Changing a nanobody against a WYL domain protein

The target is a WYL domain-containing protein from Verrucomicrobiaceae, and the sequence used here may be just one domain of it. The site spans several strands and their neighboring loops, mixing aromatic and aliphatic side chains with charges of both signs.

Target sequence: MQTPASLAAIRNTITKRRRARFIYERHTAVVADLYLLGHARRTSAYIVVAWCHAPEWGWRVLRFSEIRDFETTGPVDVLRGDFDPYDKGIMMIDTQIGNVIGVRRA

Starting nanobody: QVQLQESGGGLVQAGGSLRLSCAASAAIFSIHSMGWYRQAPGKERAAAAAASTGGNTYAADSVKGRFTISRDNAKNTVYLQMNSLKPEDTAVYYCAAYIFEEDSRNYWGQGTQVTVSS

Predicted structure:
Amino acid sequence: MQTPASLAAIRNTITKRRRARFIYERHTAVVADLYLLGHARRTSAYIVVAWCHAPEWGWRVLRFSEIRDFETTGPVDVLRGDFDPYDKGIMMIDTQIGNVIGVRRA
Amino acid sequence: QVQLQESGGGLVQAGGSLRLSCAASAAIFSIHSMGWYRQAPGKERAAAAAASTGGNTYAADSVKGRFTISRDNAKNTVYLQMNSLKPEDTAVYYCAAYIFEEDSRNYWGQGTQVTVSS
């Protein structure tokens, strides 16, 4: 039996820069670094922007409602400067990873 | 089915140059940010450089001033010009296409090896 993730757990994982492990869409085991919790512009659904290591999806926008059996594992050592939520369909940011140092223009 | 096709990798001496190319379908190219990600042995895959459809670019601090990313809309191709190469740049380089929309997926190329000898 799978347990839904809590918003508090997601917020804490983002702010403390912890790697997470969870089940997504009932069947897929995911290991990911979480960057943002917010609301999708089109649907207002809670979403999580993450870099997925396993499967090697890379960047993915995950529906919060589909995240189950959520737990943290280790620290996130690499902050990914290619993270850019501002030009996408995110309506409102609840929590985002801090101290991201990226270069938008050369 | 390969939706991103990389080319241009190889062996080069330190101080040399390479240009990587990544051809994409028009459907992918027109709406996705595209970038070059690299992975050295024992390290996590990370962006070297990325470019949005709107002209915004990113380059990792370790490659600024040496690597230049560009998009050629007529050829649906993104390029990475790599100058002043260092042994630390040795990695498999992957082309990727991504978009930060609900239920989106990334596309990844097969990877091309870049080896920089000292």
């Amino acid at each position: 039996m799978q347990t839904p993730a809590s918003l508090a757990a997601i917020r804490n994982t983002i702010t403390k820069r912890r790697r997470a492990r969870f089940i997504y869409e009932r069947h897929t085991a995911v290991v990911a670094d979480l960057y943002l919790l917010g609301h999708a512009r089109r649907t207002s659904a809670y979403i999580v922007v993450a870099w997925c290591h396993a499967p090697e999806w890379g960047w993915r926008v995950l529906r919060f409602s589909e995240i189950r059996d959520f737990e943290t594992t280790g620290p996130v050592d690499v902050l990914r400067g290619d993270f850019d939520p501002y030009d996408k369909g995110i309506m409102m940011i609840d929590t985002q990873i801090g101290n991201v140092i990226g270069v938008r223009r050369a | 089915q390969v939706q991103l096709q990389e080319s241009g990798g190889g062996l080069v001496q330190a101080g040399g140059s390479l240009r990587l190319s990544c051809a994409a379908s028009a459907a992918i190219f027109s709406i996705h940010s595209m970038g070059w990600y690299r992975q050295a042995p024992g390290k996590e895959r990370a962006a070297a450089a990325a470019a949005s459809t709107g002209g915004n670019t990113y380059a990792a601090d370790s490659v600024k001033g040496r690597f230049t990313i560009s998009r050629d809309n007529a050829k649906n191709t993104v390029y990475l010009q790599m100058n002043s190469l260092k042994p630390e740049d040795t990695a498999v380089y992957y082309c990727a296409a991504y978009i930060f929309e609900e239920d989106s997926r990334n596309y990844w190329g097969q990877g091309t090896q870049v080896t920089v000898s000292s």

Both chains are numbered sequentially, with no antibody numbering scheme. All structures and binding effects here are computational predictions, and none was measured in the laboratory.

In the starting model, the binder's framework residues Y37 and W108 rest on target W51, and binder E44 forms salt bridges with target R19 and R80. From CDR3, Y98, F100 and N106 gather around target W59, while D103 pairs with target R63. Each step makes one or two changes to the best design so far and is compared with it.

The E102F/S104T variant is predicted to bind the target worse. In CDR3, E102 lies against target A40, I47 and R63 and hydrogen-bonds to T43, while S104 only grazes target R60. Phenylalanine cannot make that hydrogen bond, a plausible cost, but the variant has no reliable placement and the two changes cannot be separated.

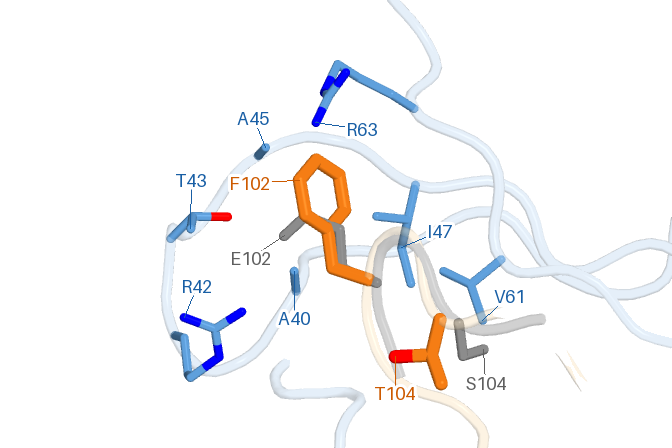
E102F/S104T with target T43, I47 and R63, showing old side chains in gray, new ones in orange and target residues in blue. Throughout, dashed lines are the polar contacts of just the one model drawn; the description keeps to bonds found in a majority of the models.

N56D likely disfavors complex formation. This CDR2 asparagine just brushes target D84. The variant's binding geometry is uncertain, but putting one carboxylate beside another suggests repulsion.

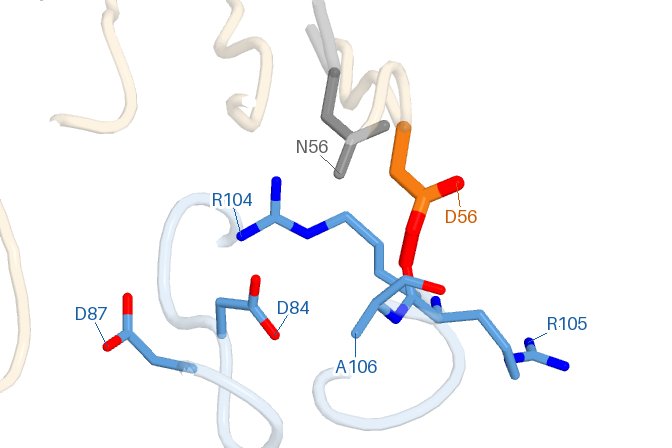
N56D with target D84 and D87.

G54F/E102L is predicted to make binding weaker and leaves the pose unsettled. G54 in CDR2 has no lasting contact to lose. Leucine at binder position 102 might suit target I47, but it gives up the hydrogen bond to T43. Either that loss or the new bulk in CDR2 could be responsible.

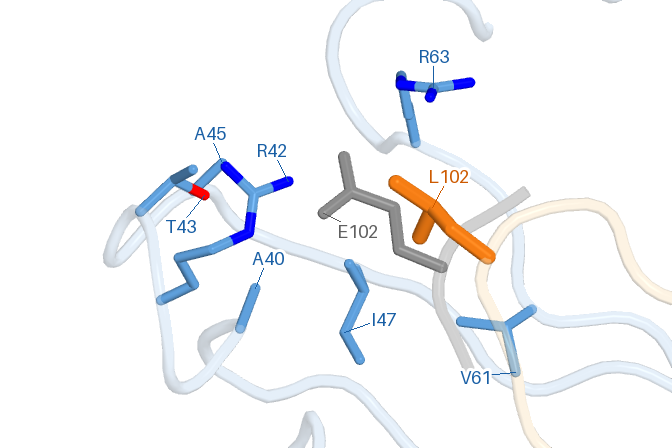
E102L with target A40, T43, I47 and R63.

The T57E/F100Y variant is expected to bind less well too, with no dependable model of the complex. Binder T57 makes no regular contact, whereas F100 sits against target W59, F83 and D84. A hydroxyl may fit poorly in that partly hydrophobic spot, or the added CDR2 charge may be unwelcome.

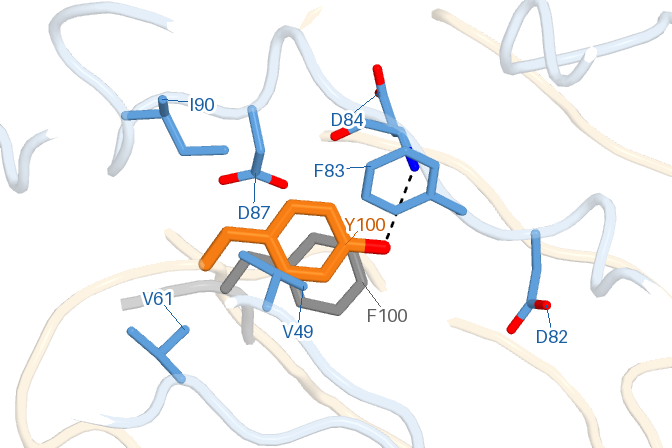
F100Y with target V49, V61, F83 and D84.

G55S/T57N likely works against complex formation. Neither original CDR2 residue holds the target, and the variant cannot be placed with confidence, so the contacts offer no explanation.

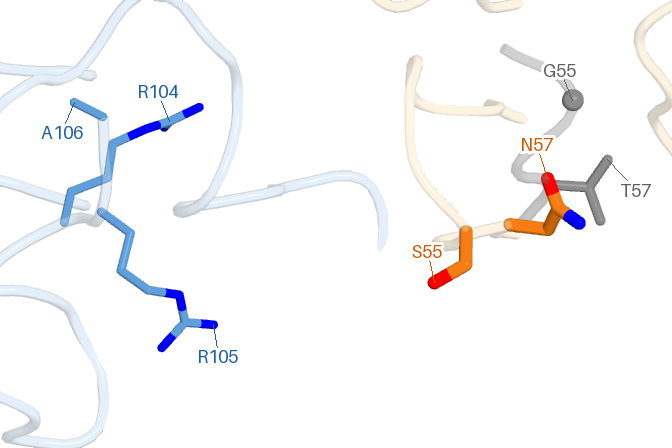
G55S/T57N with target R104, R105 and A106.

E102D/R105P makes predicted binding much weaker, with no trustworthy pose. Aspartate keeps the charge of binder E102 but may be too short to reach target T43. Binder R105 has no steady partner, though a proline there could reshape CDR3.

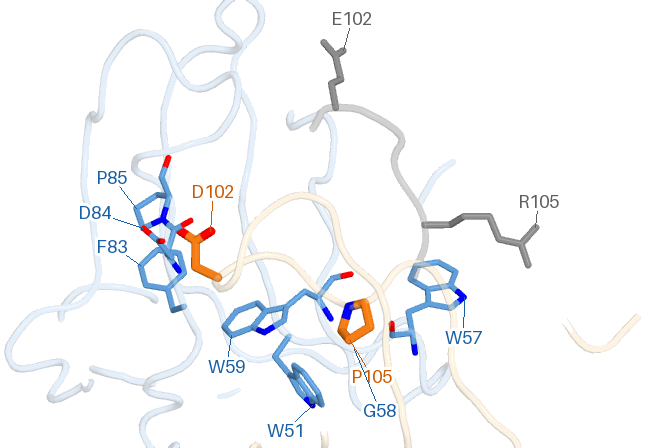
E102D/R105P laid onto the earlier design's pose, with target W51, W57 and W59.

The I99F/N106D variant is predicted to bind far worse, and its position on the target is unresolved. In CDR3, I99 makes no consistent contact, but N106 lies on target W59 and hydrogen-bonds to the backbone of target W57. Aspartate lacks the amide's hydrogen-bond donor, which may matter, although the larger residue at 99 could also contribute.

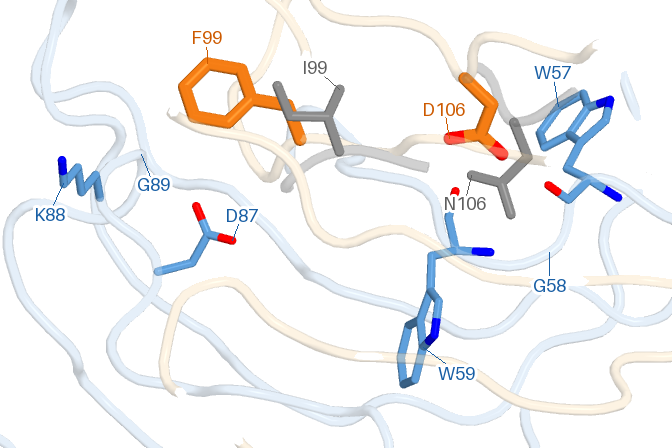
I99F/N106D with target W57, W59 and D87.

Y58D/E102T likely disfavors complex formation strongly. The ring of Y58 in CDR2 covers target G81 and D82, so aspartate would replace that packing with a like charge near D82. Threonine also removes the reach and charge of binder E102. Both are reasonable suspects, with no credible pose to decide between them. The starting nanobody remains the best design so far.

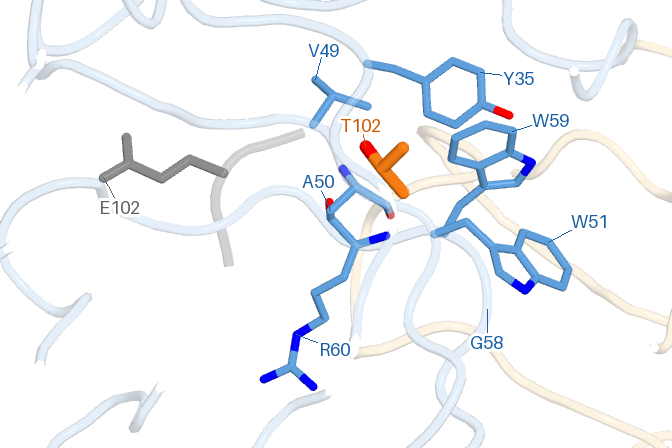
E102T laid onto the earlier design's pose, with target V49, W51 and W59.

T53R/I99R is predicted to make binding much stronger. Neither original residue has a steady contact. Now R53 in CDR2 forms a salt bridge with target D87 and lies along K88, despite their like charges. R99 only skims target V61 and D87, and binder E101 gains a contact with target G89. The salt bridge is the most obvious explanation, though the arginines arrive together. Both are carried forward.

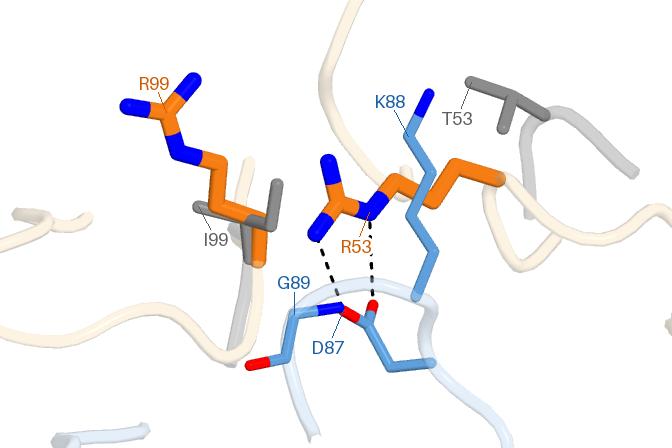
T53R/I99R with target D87, K88 and G89, the old binder laid onto the new pose.

The S52N/T57S variant is predicted to bind better, and it becomes the best design so far. In CDR2, S52 barely reaches target D84, while the longer asparagine settles against it. Binder position 57 still has no stable contact. Elsewhere, binder N106 regains its hydrogen bond to the target W57 backbone, and binder Y98 loses one to the target D82 backbone. The fuller contact with D84 may account for the gain.

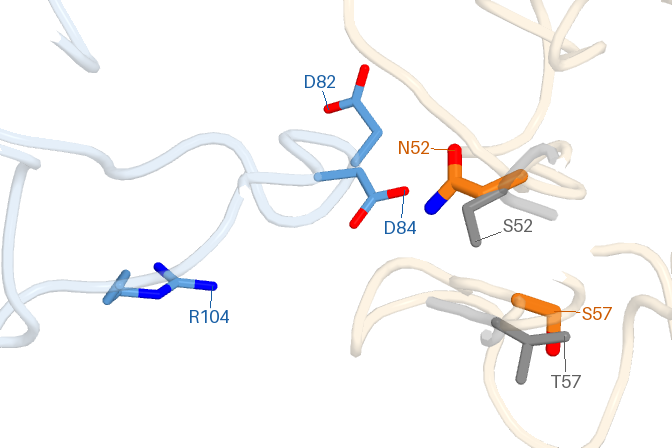
S52N/T57S with target D82 and D84.

E101D likely favors complex formation and is kept. The contacts do not explain why. The shorter CDR3 side chain gives up its contact with target G89 and sits near the like charge of target D87. Binder D103 also loses a salt bridge to target R42, and binder N106 loses its hydrogen bond to the target W57 backbone.

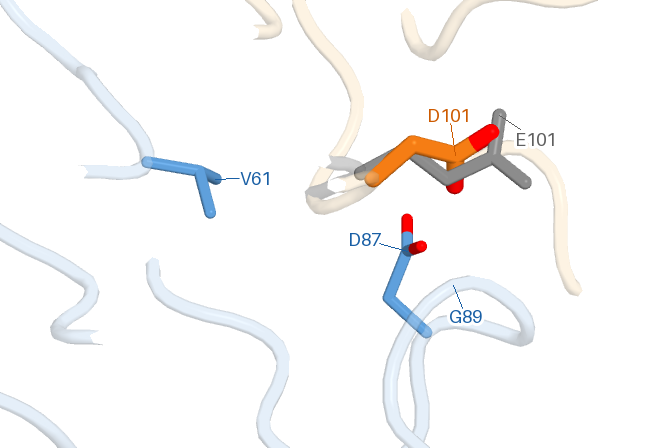
E101D with target V61, D87 and G89.

R53T/R99I makes predicted binding far weaker. Restoring the two original residues removes the salt bridge to target D87 and the packing on K88, and the pose is no longer secure. The arginines, as a pair, evidently still matter after the intervening changes.

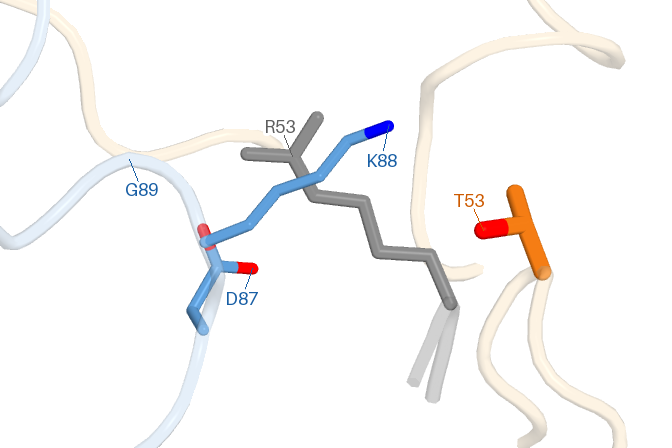
R53T laid onto the earlier design's pose, with target D87, K88 and G89.

The S30R/S104G variant is expected to bind worse. Position 30 in CDR1 has no persistent contact with either side chain. By this stage binder S104 makes a backbone-to-backbone hydrogen bond with target V61, and with glycine that bond is gone. Glycine has the same backbone groups, so added flexibility may be what loosens the contact.

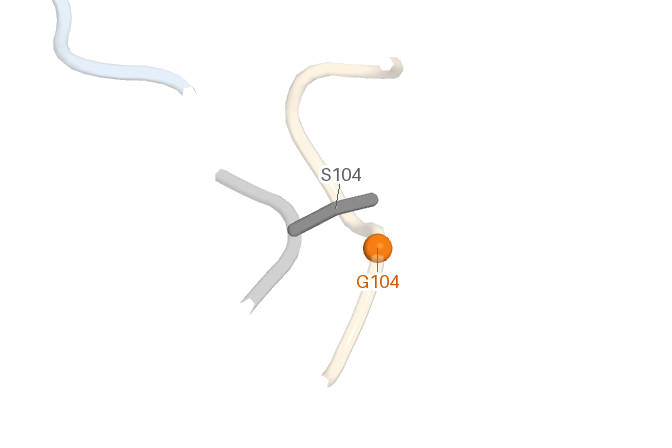
S104G, with no target residue close enough to be drawn.

R53E/S104Q likely carries a large penalty for complex formation, and no clear pose emerges. Glutamate at binder position 53 would face target D87 with a like charge in place of a salt bridge. Glutamine might separately disturb the binder's backbone bond to target V61.

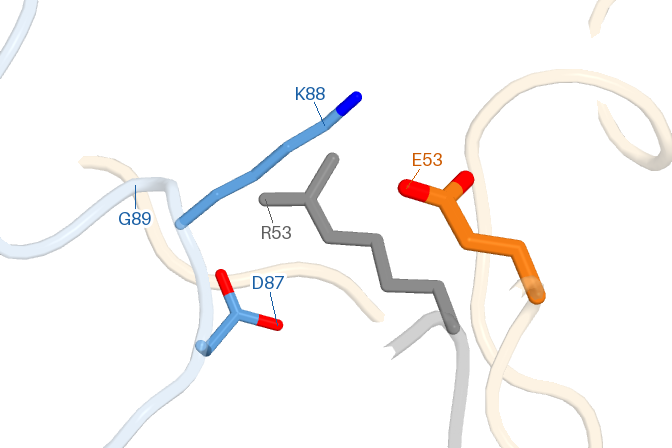
R53E laid onto the earlier design's pose, with target D87, K88 and G89.

R53S/S104Y is also predicted to make binding much weaker, again without a reliable pose. Serine brings no repulsion but cannot form the salt bridge to target D87, and tyrosine adds bulk where the binder meets target V61. All three variants that give up R53 fare much worse, which points to that arginine, although each carries a second change.

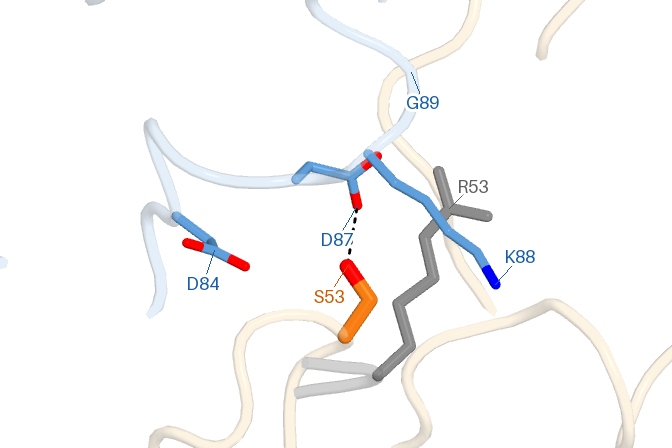
R53S with target D84, D87, K88 and G89.

The G54S/S57I variant is predicted to bind better, and both changes are kept. Where glycine had no steady contact, binder S54 hydrogen-bonds to target D84 and rests against Y86. Binder N56 gains its own hydrogen bond to D84, and binder N52 gains one to the target D82 backbone. I57 makes no lasting contact, so this small polar network is the likelier source of the gain, though an indirect effect of isoleucine is possible.

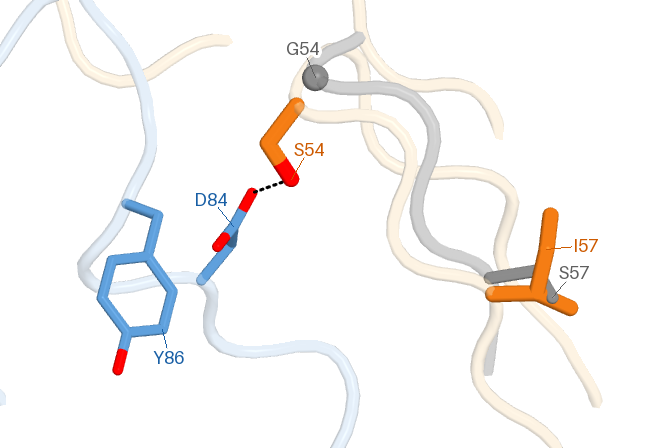
G54S/S57I with target D84 and Y86.

E102D/N106R likely disfavors complex formation heavily, leaving the placement in doubt. Binder E102 hydrogen-bonds to target T43 and lies against I47 and R63, and binder N106 rests on target W59. Aspartate may fall short of its partners, while arginine may crowd the tryptophan.

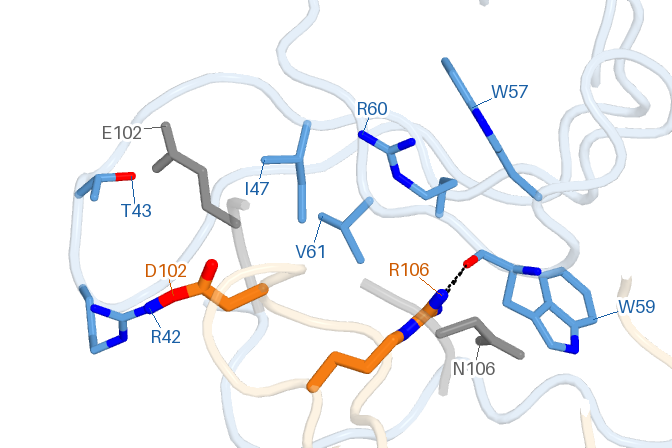
E102D/N106R with target T43, I47 and W59.

The best design overall is the one reached with G54S/S57I. Relative to the start it carries S52N/T53R/G54S/T57I/I99R/E101D, is predicted to bind far better, and has a confidently modelled interface.

Final nanobody: QVQLQESGGGLVQAGGSLRLSCAASAAIFSIHSMGWYRQAPGKERAAAAAANRSGNIYAADSVKGRFTISRDNAKNTVYLQMNSLKPEDTAVYYCAAYRFDEDSRNYWGQGTQVTVSS

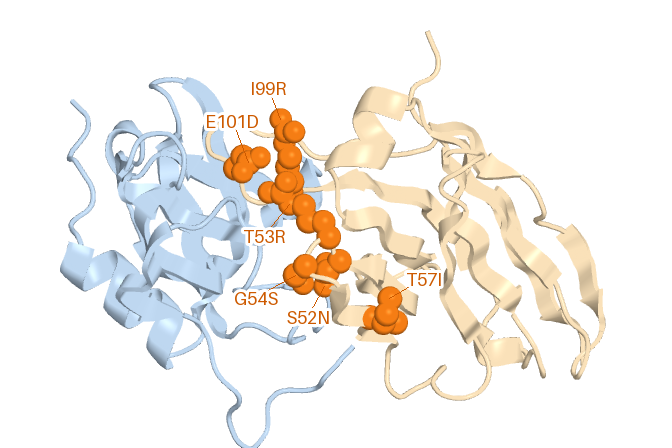
The whole final complex, with the target pale blue, the binder pale orange and side chains that differ from the start as orange spheres.

For this target, the predictions favor a CDR2 that complements the acidic loop holding D82, D84 and D87. That means arginine at binder position 53 to pair with D87, supported by modest, neutral hydrogen-bonding side chains at 52, 54 and 56. They also favor arginine at binder position 99, although its separate contribution is unknown, and aspartate over glutamate at 101, for reasons the contacts leave open.

The rest of the modelled interface relies on binder aromatics: Y37 and W108 on target W51, Y58 on target G81 and D82, Y98 on target W59, and F100 among target V49, W59, V61, F83 and I90. Acidic residues belong where the target is basic, with binder E44 at R19 and R80, and binder E102 and D103 at R63.

The predictions argue against new negative charge in CDR2, most directly at position 56, and against giving up R53. Every variant that replaces binder E102, S104 or N106 also fares worse. Those changes always come in pairs, so the evidence is less direct, but it favors keeping the long glutamate, the small serine and the neutral amide.